Redesigning a minibinder against a Bacillariaceae cystatin/monellin protein

The surface this binder covers is largely nonpolar: the N-terminal tail and two loops of a cystatin/monellin protein from Bacillariaceae, with parts of the neighbouring strands and a helix. The binder is a helical protein of 81 residues. All structures here are computer models, and every effect on binding is predicted from them, not measured.

Target sequence: MVIPGGHSESKKEISTHIRNIADQVRTELEGKVGVKFHDYEVLEYKQQVVAGMVYHLKIRIDDDLATYNCIHVRVFNPLPYTNQGPEVQKYEMQKSTEDPLETL

Starting binder: NEEEDEGKGGELNFPRFLRIRRRAVAYIRKNKSLSAVNFYLMEAEATMEALGDDPKYAEFMREVEEFVREVEALKREILAQ

Predicted complex (target, then binder):
């Protein structure tokens, strides 16, 4: 029996937990993108229960006034007993604040 | 390794949840890990939200609720030390 639906609606209340997940993957994400981010603020997220947790994050990485100042990121946070940390699975650059956060 | 693959995402179903639950309890107890406690409580909350009040998943929901109580008891044990 498989849990139906899977992913949550987007949420804009960003807990310390979500911020910590984003912080843990920042260096990996900057490496994959090839730039250092001037800003790094999670604006919105979705989650999906798997064996672990999948997060989709909308992160502002540039000046609030810039148009395409966001990145969408898929992060997998494995179960603690695996002794592995969160990892970046996919990302899409050059998103605006208004672009809807969709699964990748 | 299928067990490690199950810990790396794949779909969550009732038998898999029961296996994860046993490992979660063992891991928390062995490592006295409050971070794991927090993770599993948040995962349980997300699971309960996904299961909802659907009677099809009533047994699954009951086991998730029991897991929450179990993890909270482990948390209290850790904090009392």
């Amino acid at each position: 029996m498989v849990i139906p639906g899977g992913h949550s609606e987007s949420k804009k209340e960003i807990s310390t937990h979500i911020r910590n997940i984003a912080d843990q993957v920042r260096t990996e994400l900057e490496g994959k993108v090839g730039v250092k981010f001037h800003d790094y603020e999670v604006l919105e997220y979705k989650q999906q229960v798997v064996a672990g947790m999948v997060y989709h994050l909308k992160i502002r990485i540039d000046d609030d006034l810039a148009t395409y100042n966001c990145i969408h990121v898929r992060v997998f946070n494995p179960l603690p007993y695996t002794n592995q940390g969160p990892e970046v699975q996919k990302y899409e650059m050059q998103k605006s604040t208004e672009d809807p956060l969709e699964t990748l | 390794n299928e067990e490690e693959d199950e810990g790396k995402g794949g779909e969550l179903n009732f038998p898999r949840f029961l296996r994860i639950r046993r490992r979660a309890v063992a891991y928390i107890r062995k490592n006295k890990s409050l971070s794991a406690v927090n993770f599993y409580l948040m995962e349980a909350e997300a699971t309960m939200e996904a299961l909802g009040d659907d009677p099809k998943y009533a047994e699954f929901m009951r086991e998730v609720e029991e897991f929450v109580r179990e993890v909270e008891a482990l948390k209290r044990e850790i904090l009392a030390q």

At the start, binder L12 and F14 make backbone hydrogen bonds to the target's tail, while binder G9 and G10 bond to the loop at target A51. Binder helices 2 and 3 meet the target stretch from L79 to N83. Each design is made from the best one so far, called the parent sequence, and compared with it. Residues belong to the binder unless marked as the target's.

1. Q: Does R23Q damage binding to the target? A: It doesn't; predicted binding is stable. On helix 2, glutamine rests against target Y81 as arginine does, and G7 gains a backbone hydrogen bond to that tyrosine. The positive charge appears dispensable, but the parent sequence keeps R23.

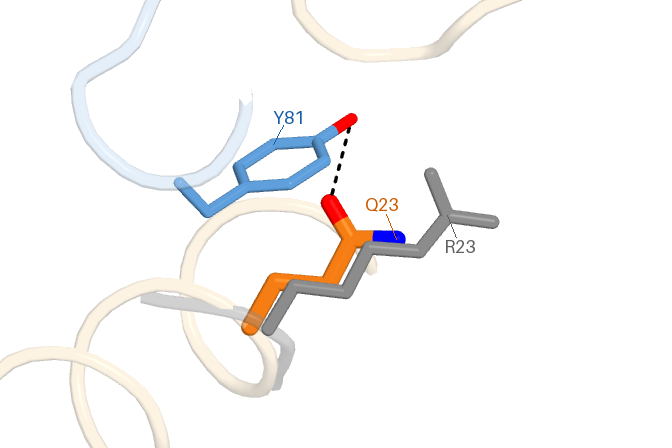
R23Q beside target Y81, with the old side chain gray, the new one orange and target residues blue. In every panel, a dashed line is a polar contact in that particular model; the text follows the consensus of the predictions, so the two can differ.

2. Q: Does L12I cost anything in binding? A: Yes, predicted binding falls sharply. Loop residue L12 lies against target I3 and V50 and shares a backbone hydrogen bond with target I3. The variant cannot be placed reliably, so its contacts are unknown. Branching next to the backbone may fit this spot poorly. L12 stays.

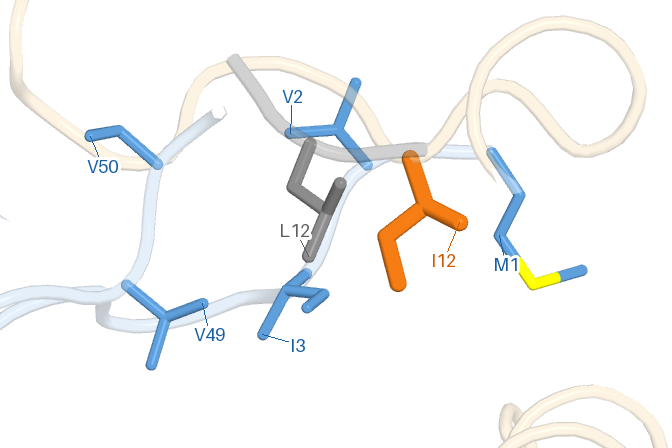
L12I laid onto the parent's pose, with target M1, V2, I3, V49 and V50.

3. Q: How does E43K stack up against the parent sequence? A: Far behind it in predicted binding. E43, on helix 3, touches target M53, whereas the lysine variant has no dependable docked arrangement. A positive charge may be unwelcome here, although that contact alone does not explain the loss. The replacement is discarded.

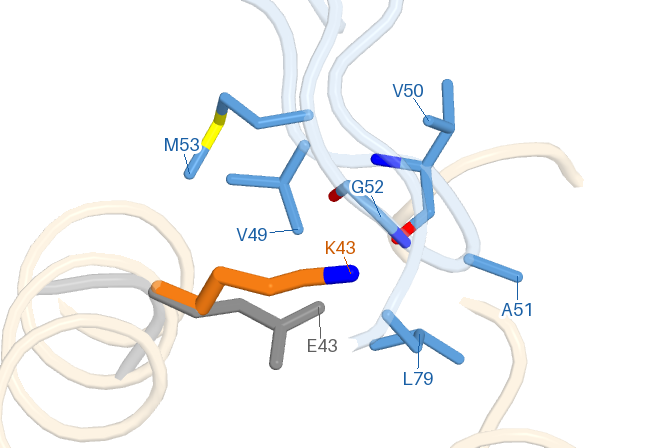
E43K laid onto the parent's pose, with target V49 through M53 and L79.

4. Q: Would passing over R16K+Y27R mean missing a better binder? A: No, predicted binding declines steeply. On the parent's helix 2, R16 meets target A51, while Y27 covers target P80 and Y81 and hydrogen-bonds to target N83. The variant's placement is uncertain. Losing an aromatic ring against proline is a plausible cause, but neither replacement is tested alone, and neither is kept.

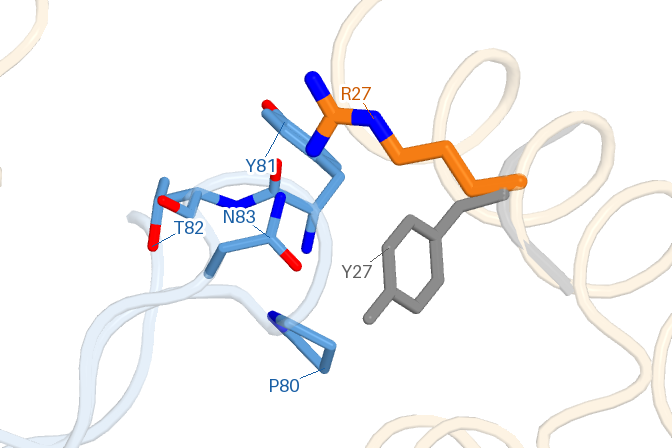
Y27R laid onto the parent's pose, with target P80, Y81, T82 and N83.

5. Q: Is I20W deleterious to binding? A: Yes, severely so in the prediction. I20 reaches from helix 2 to target A51 and L79, bridging the two loops. No trustworthy complex emerges with tryptophan, whose double ring is probably too large for that space. I20 is retained.

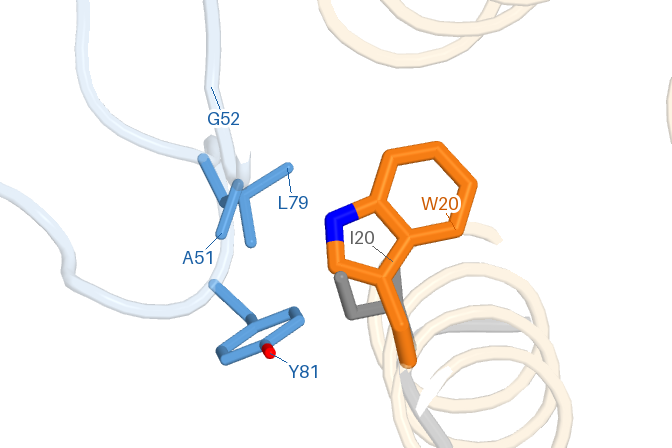
I20W laid onto the parent's pose, with target A51, G52, L79 and Y81.

6. Q: Does A24Y+F39Q hurt binding? A: Yes, it hurts predicted binding. A24 on helix 2 only grazes target Y81, while F39 on helix 3 lies across target G52, L79 and P80. The new contacts cannot be assigned with confidence. Tyrosine may crowd the interface, glutamine may cover the nonpolar patch poorly, or both. The pair is set aside.

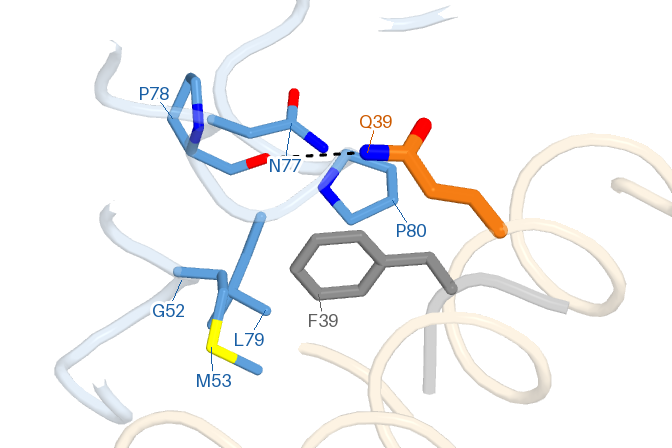
F39Q with target G52, M53 and N77 through P80.

7. Q: Does N13T+A24G damage binding? A: It doesn't; predicted binding improves. In the loop, T13 touches target M1 and V2 more lightly than N13, and G24, like alanine, hardly reaches target Y81. The gains appear on helix 3, where F39 meets target N77 and A46 meets target M53. Smaller side chains may let the binder settle differently, though neither can take the credit alone. Both enter the parent sequence.

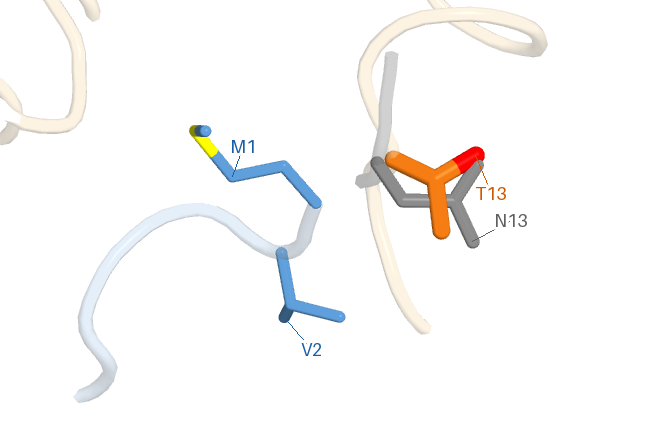
N13T with target M1 and V2.

8. Q: Does L12W+F14I cost anything in binding? A: Yes, some predicted binding is lost. W12 extends beyond target I3 to target V49, V50 and A51, and I14, at the start of helix 2, adds packing against target M1. However, G9 and G10 lose their backbone bonds to target A51, and Y57 loses its bond to target V2. The extra packing seems not to repay that disturbance, and the pair is dropped.

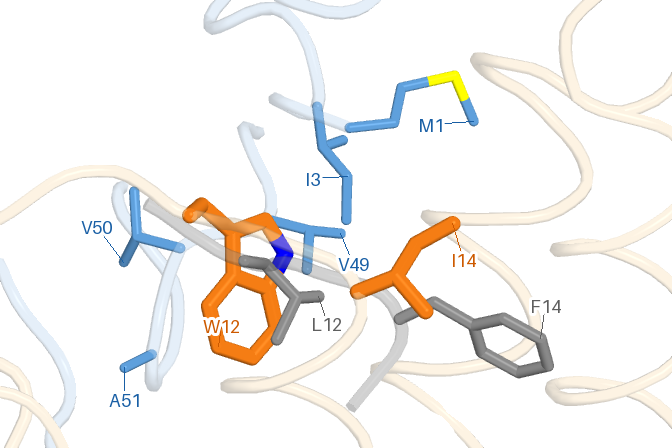
L12W+F14I with target M1, I3, V49, V50 and A51.

9. Q: How does Y40F compare with the parent sequence? A: Far ahead of it in predicted binding. This helix 3 replacement removes only a hydroxyl group. The ring keeps target L79 and P80 and now reaches target Y81, while L51 gains contact with target I3. A purely nonpolar ring probably sits more comfortably here, since burying a hydroxyl without a partner is costly. Y40F is carried forward.

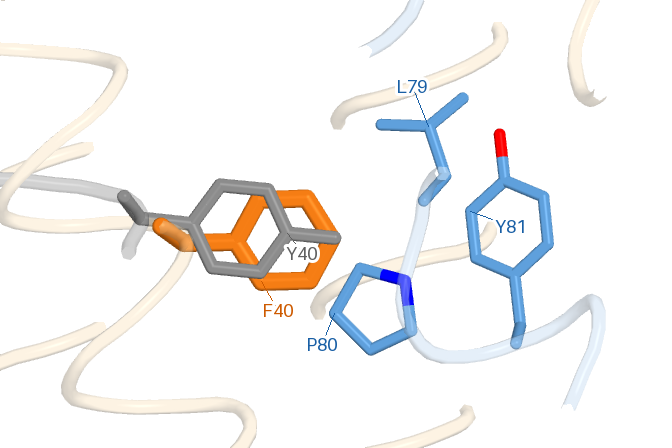
Y40F with target L79, P80 and Y81.

10. Q: Would leaving out F14Q mean missing a better binder? A: No, modelled binding declines. The backbone bond to target M1 survives, but L12 loses target V50, L51 loses target I3, and Y57 no longer bonds to target V2. New contacts from T13 to target V2 and E43 to target V49 apparently fail to compensate. The phenyl ring may help organize its neighbours, and it stays.

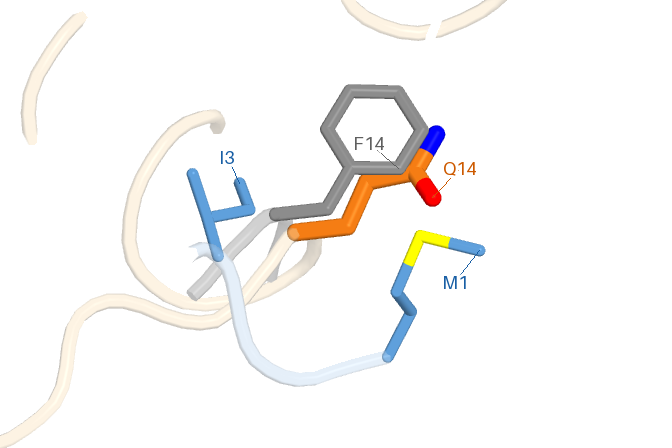
F14Q with target M1 and I3.

11. Q: Is E6L+Y57R deleterious to binding? A: No, it is predicted to be neutral. On helix 1, E6 skims target Y81, whereas L6 leans on target T82. Loop residue R57 reproduces tyrosine's packing against target M1 and P4 and its hydrogen bond to the target V2 backbone. G9 loses its bond to target A51, so small gains and losses may cancel. The parent sequence is unchanged.

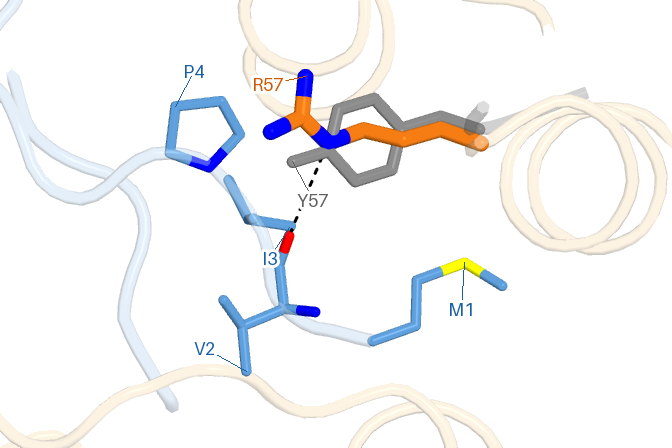
Y57R with target M1, V2, I3 and P4.

12. Q: Does F60W hurt binding? A: No, it is predicted to help. From helix 4, F60 touches target M1 and I3, and tryptophan adds target V2. L51 shifts from target I3 to target P4. The broader ring plausibly covers the nonpolar tail well enough to outweigh the lost hydrogen bonds from G9 to target A51 and Y57 to target V2. W60 joins the parent sequence.

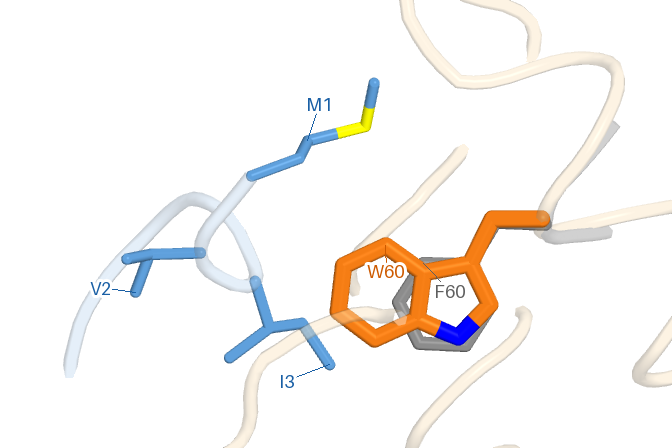
F60W with target M1, V2 and I3.

13. Q: Does A46L damage binding? A: It does; predicted binding suffers greatly. A46 on helix 3 sits against target M53, and leucine also reaches target Q47 and V49. Yet the backbone bonds from G10 to target A51 and F14 to target M1 disappear, as does F39's contact with target N77. The larger side chain seems to wedge the partners out of alignment, so alanine remains.

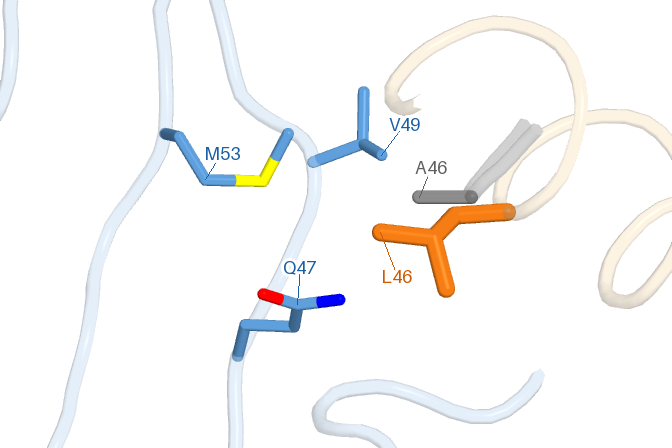
A46L with target Q47, V49 and M53.

14. Q: Does A36I cost anything in binding? A: Yes, computed binding weakens. Either side chain on helix 3 touches target P80. With isoleucine, E43 gains target G52 while F39 loses target N77, suggesting that added bulk nudges the helix from a better position. A36 is kept.

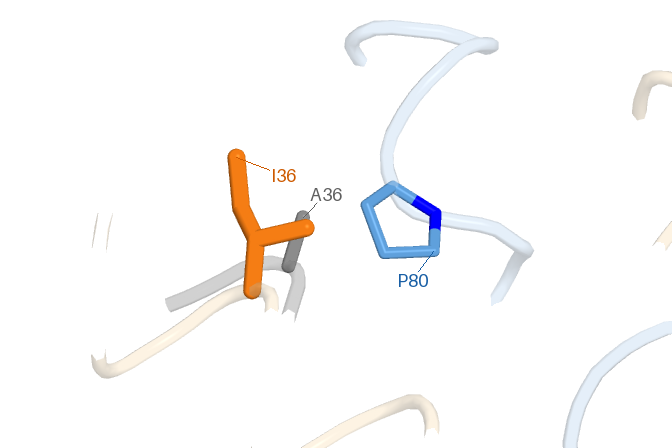
A36I with target P80.

15. Q: How does T13L stack up against the parent sequence? A: Far behind it in modelled binding. T13 only brushes target M1 and V2, and the leucine variant finds no convincing placement, so contacts offer little explanation. Since asparagine and threonine are both accommodated, this loop may need a small polar residue to shape the entry into helix 2. T13 stays.

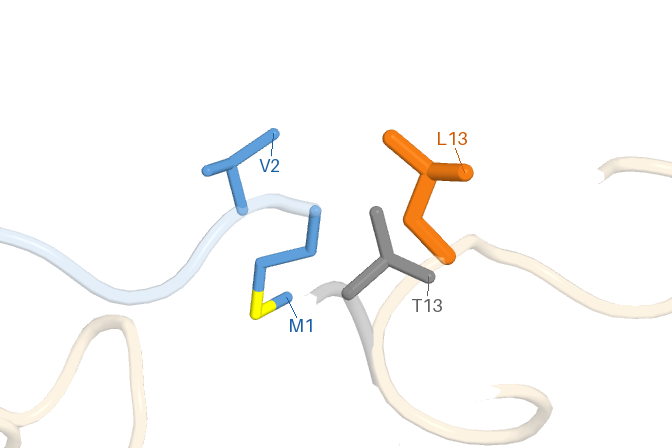
T13L laid onto the parent's pose, with target M1 and V2.

16. Q: Would skipping F39S mean missing a better binder? A: No, binding is expected to decline. F39 spans target G52 and N77 through P80, while serine reaches only target P80. G10 and F14 lose their backbone bonds and T47 loses target I3, although Y57 engages the target's tail more fully. Together with the design containing F39Q, this suggests that the ring is an anchor. It is retained.

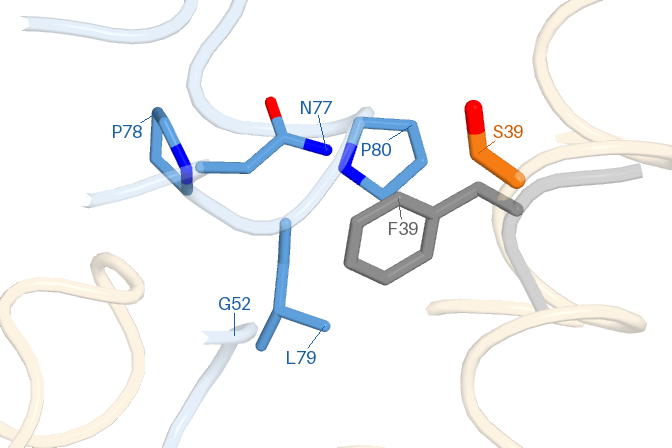
F39S with target G52 and N77 through P80.

17. Q: Is K8R deleterious to binding? A: No, the prediction is neutral. On helix 1, lysine and arginine alike make only glancing contact with target F76. Exchanging positive side chains at the rim probably changes little, and the parent sequence keeps K8.

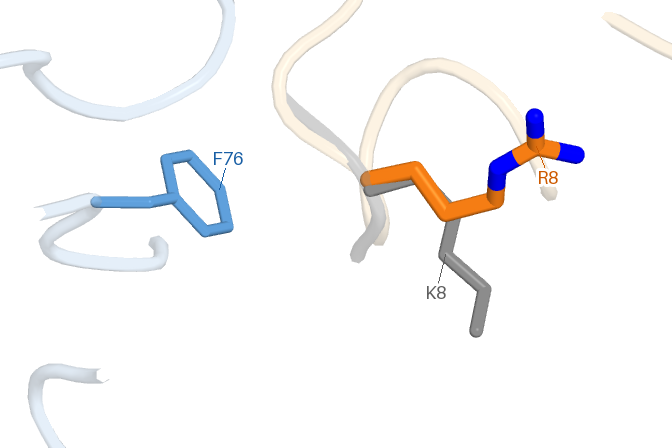
K8R with target F76.

18. Q: Does R16P+R23Y hurt binding? A: Yes, predicted binding drops sharply. In the parent, R16 scarcely reaches target A51 and R23 rests on target Y81; the variant cannot be positioned reliably. Proline may distort helix 2, or tyrosine may crowd a site that accepts flexible glutamine. The effects cannot be separated, and both replacements are discarded.

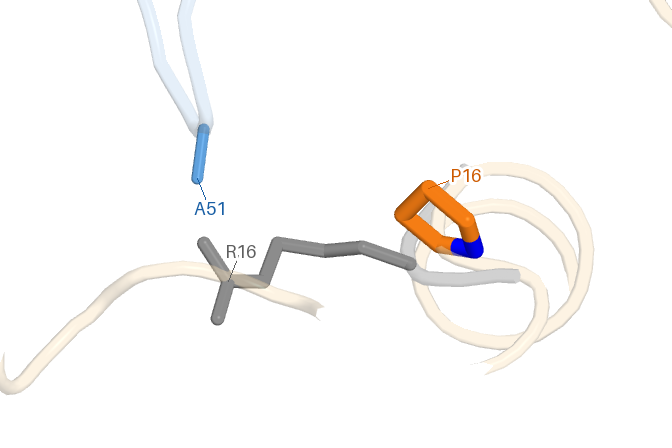
R16P laid onto the parent's pose, with target A51.

19. Q: Does M42F+E43F damage binding? A: It doesn't; predicted binding improves. On helix 3, F42 keeps methionine's contact with target H17, and position 43 moves from target M53 to target V49. F39 picks up target M53, T13 meets target V2, and E49 hydrogen-bonds to target Q47. A ring may suit the nonpolar surroundings of position 43 better than glutamate or lysine, but the gain belongs to the pair. Both are kept.

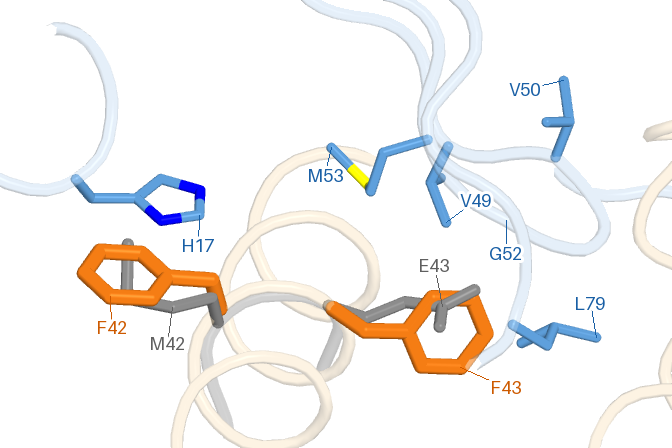
M42F+E43F with target H17, V49, V50, G52, M53 and L79.

The best design overall carries N13T+A24G+Y40F+M42F+E43F+F60W. It is predicted to bind far better than the starting binder, and its interface is modelled with confidence.

Final binder: NEEEDEGKGGELTFPRFLRIRRRGVAYIRKNKSLSAVNFFLFFAEATMEALGDDPKYAEWMREVEEFVREVEALKREILAQ

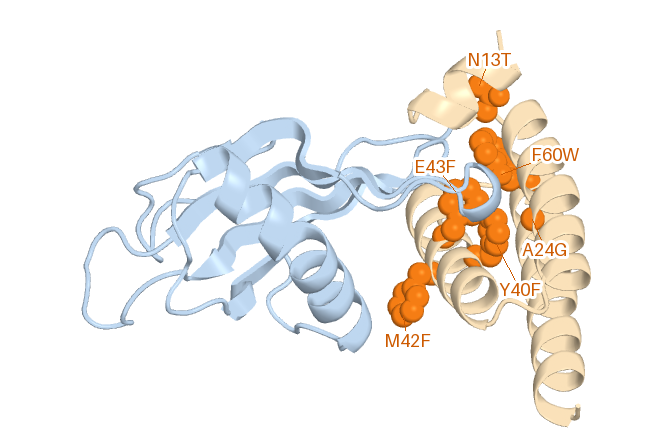
The whole final complex, with the target pale blue, the binder pale orange and side chains that differ from the start as orange spheres.

The predictions favor aromatic side chains over this target's nonpolar patches: F39 and F40 around target P80, W60 on the target's tail, and the F42 and F43 pair against target H17 and V49. In the final model, I20 bridges the target's loops and Y27 covers target P80 and Y81. Polar contacts complete the interface, including a salt bridge from E49 to target K11.

They also favor preserving the backbone bonds from G10, L12 and F14 to target A51, I3 and M1, with leucine at 12, a small polar residue at 13 and phenylalanine at 14. Positions 8, 23 and 57 tolerate some change. The predictions disfavor extra bulk at 20, 36 and 46, a polar side chain at 39, a ring hydroxyl at 40 and lysine at 43. Added packing is best judged by what it does to the rest of the interface.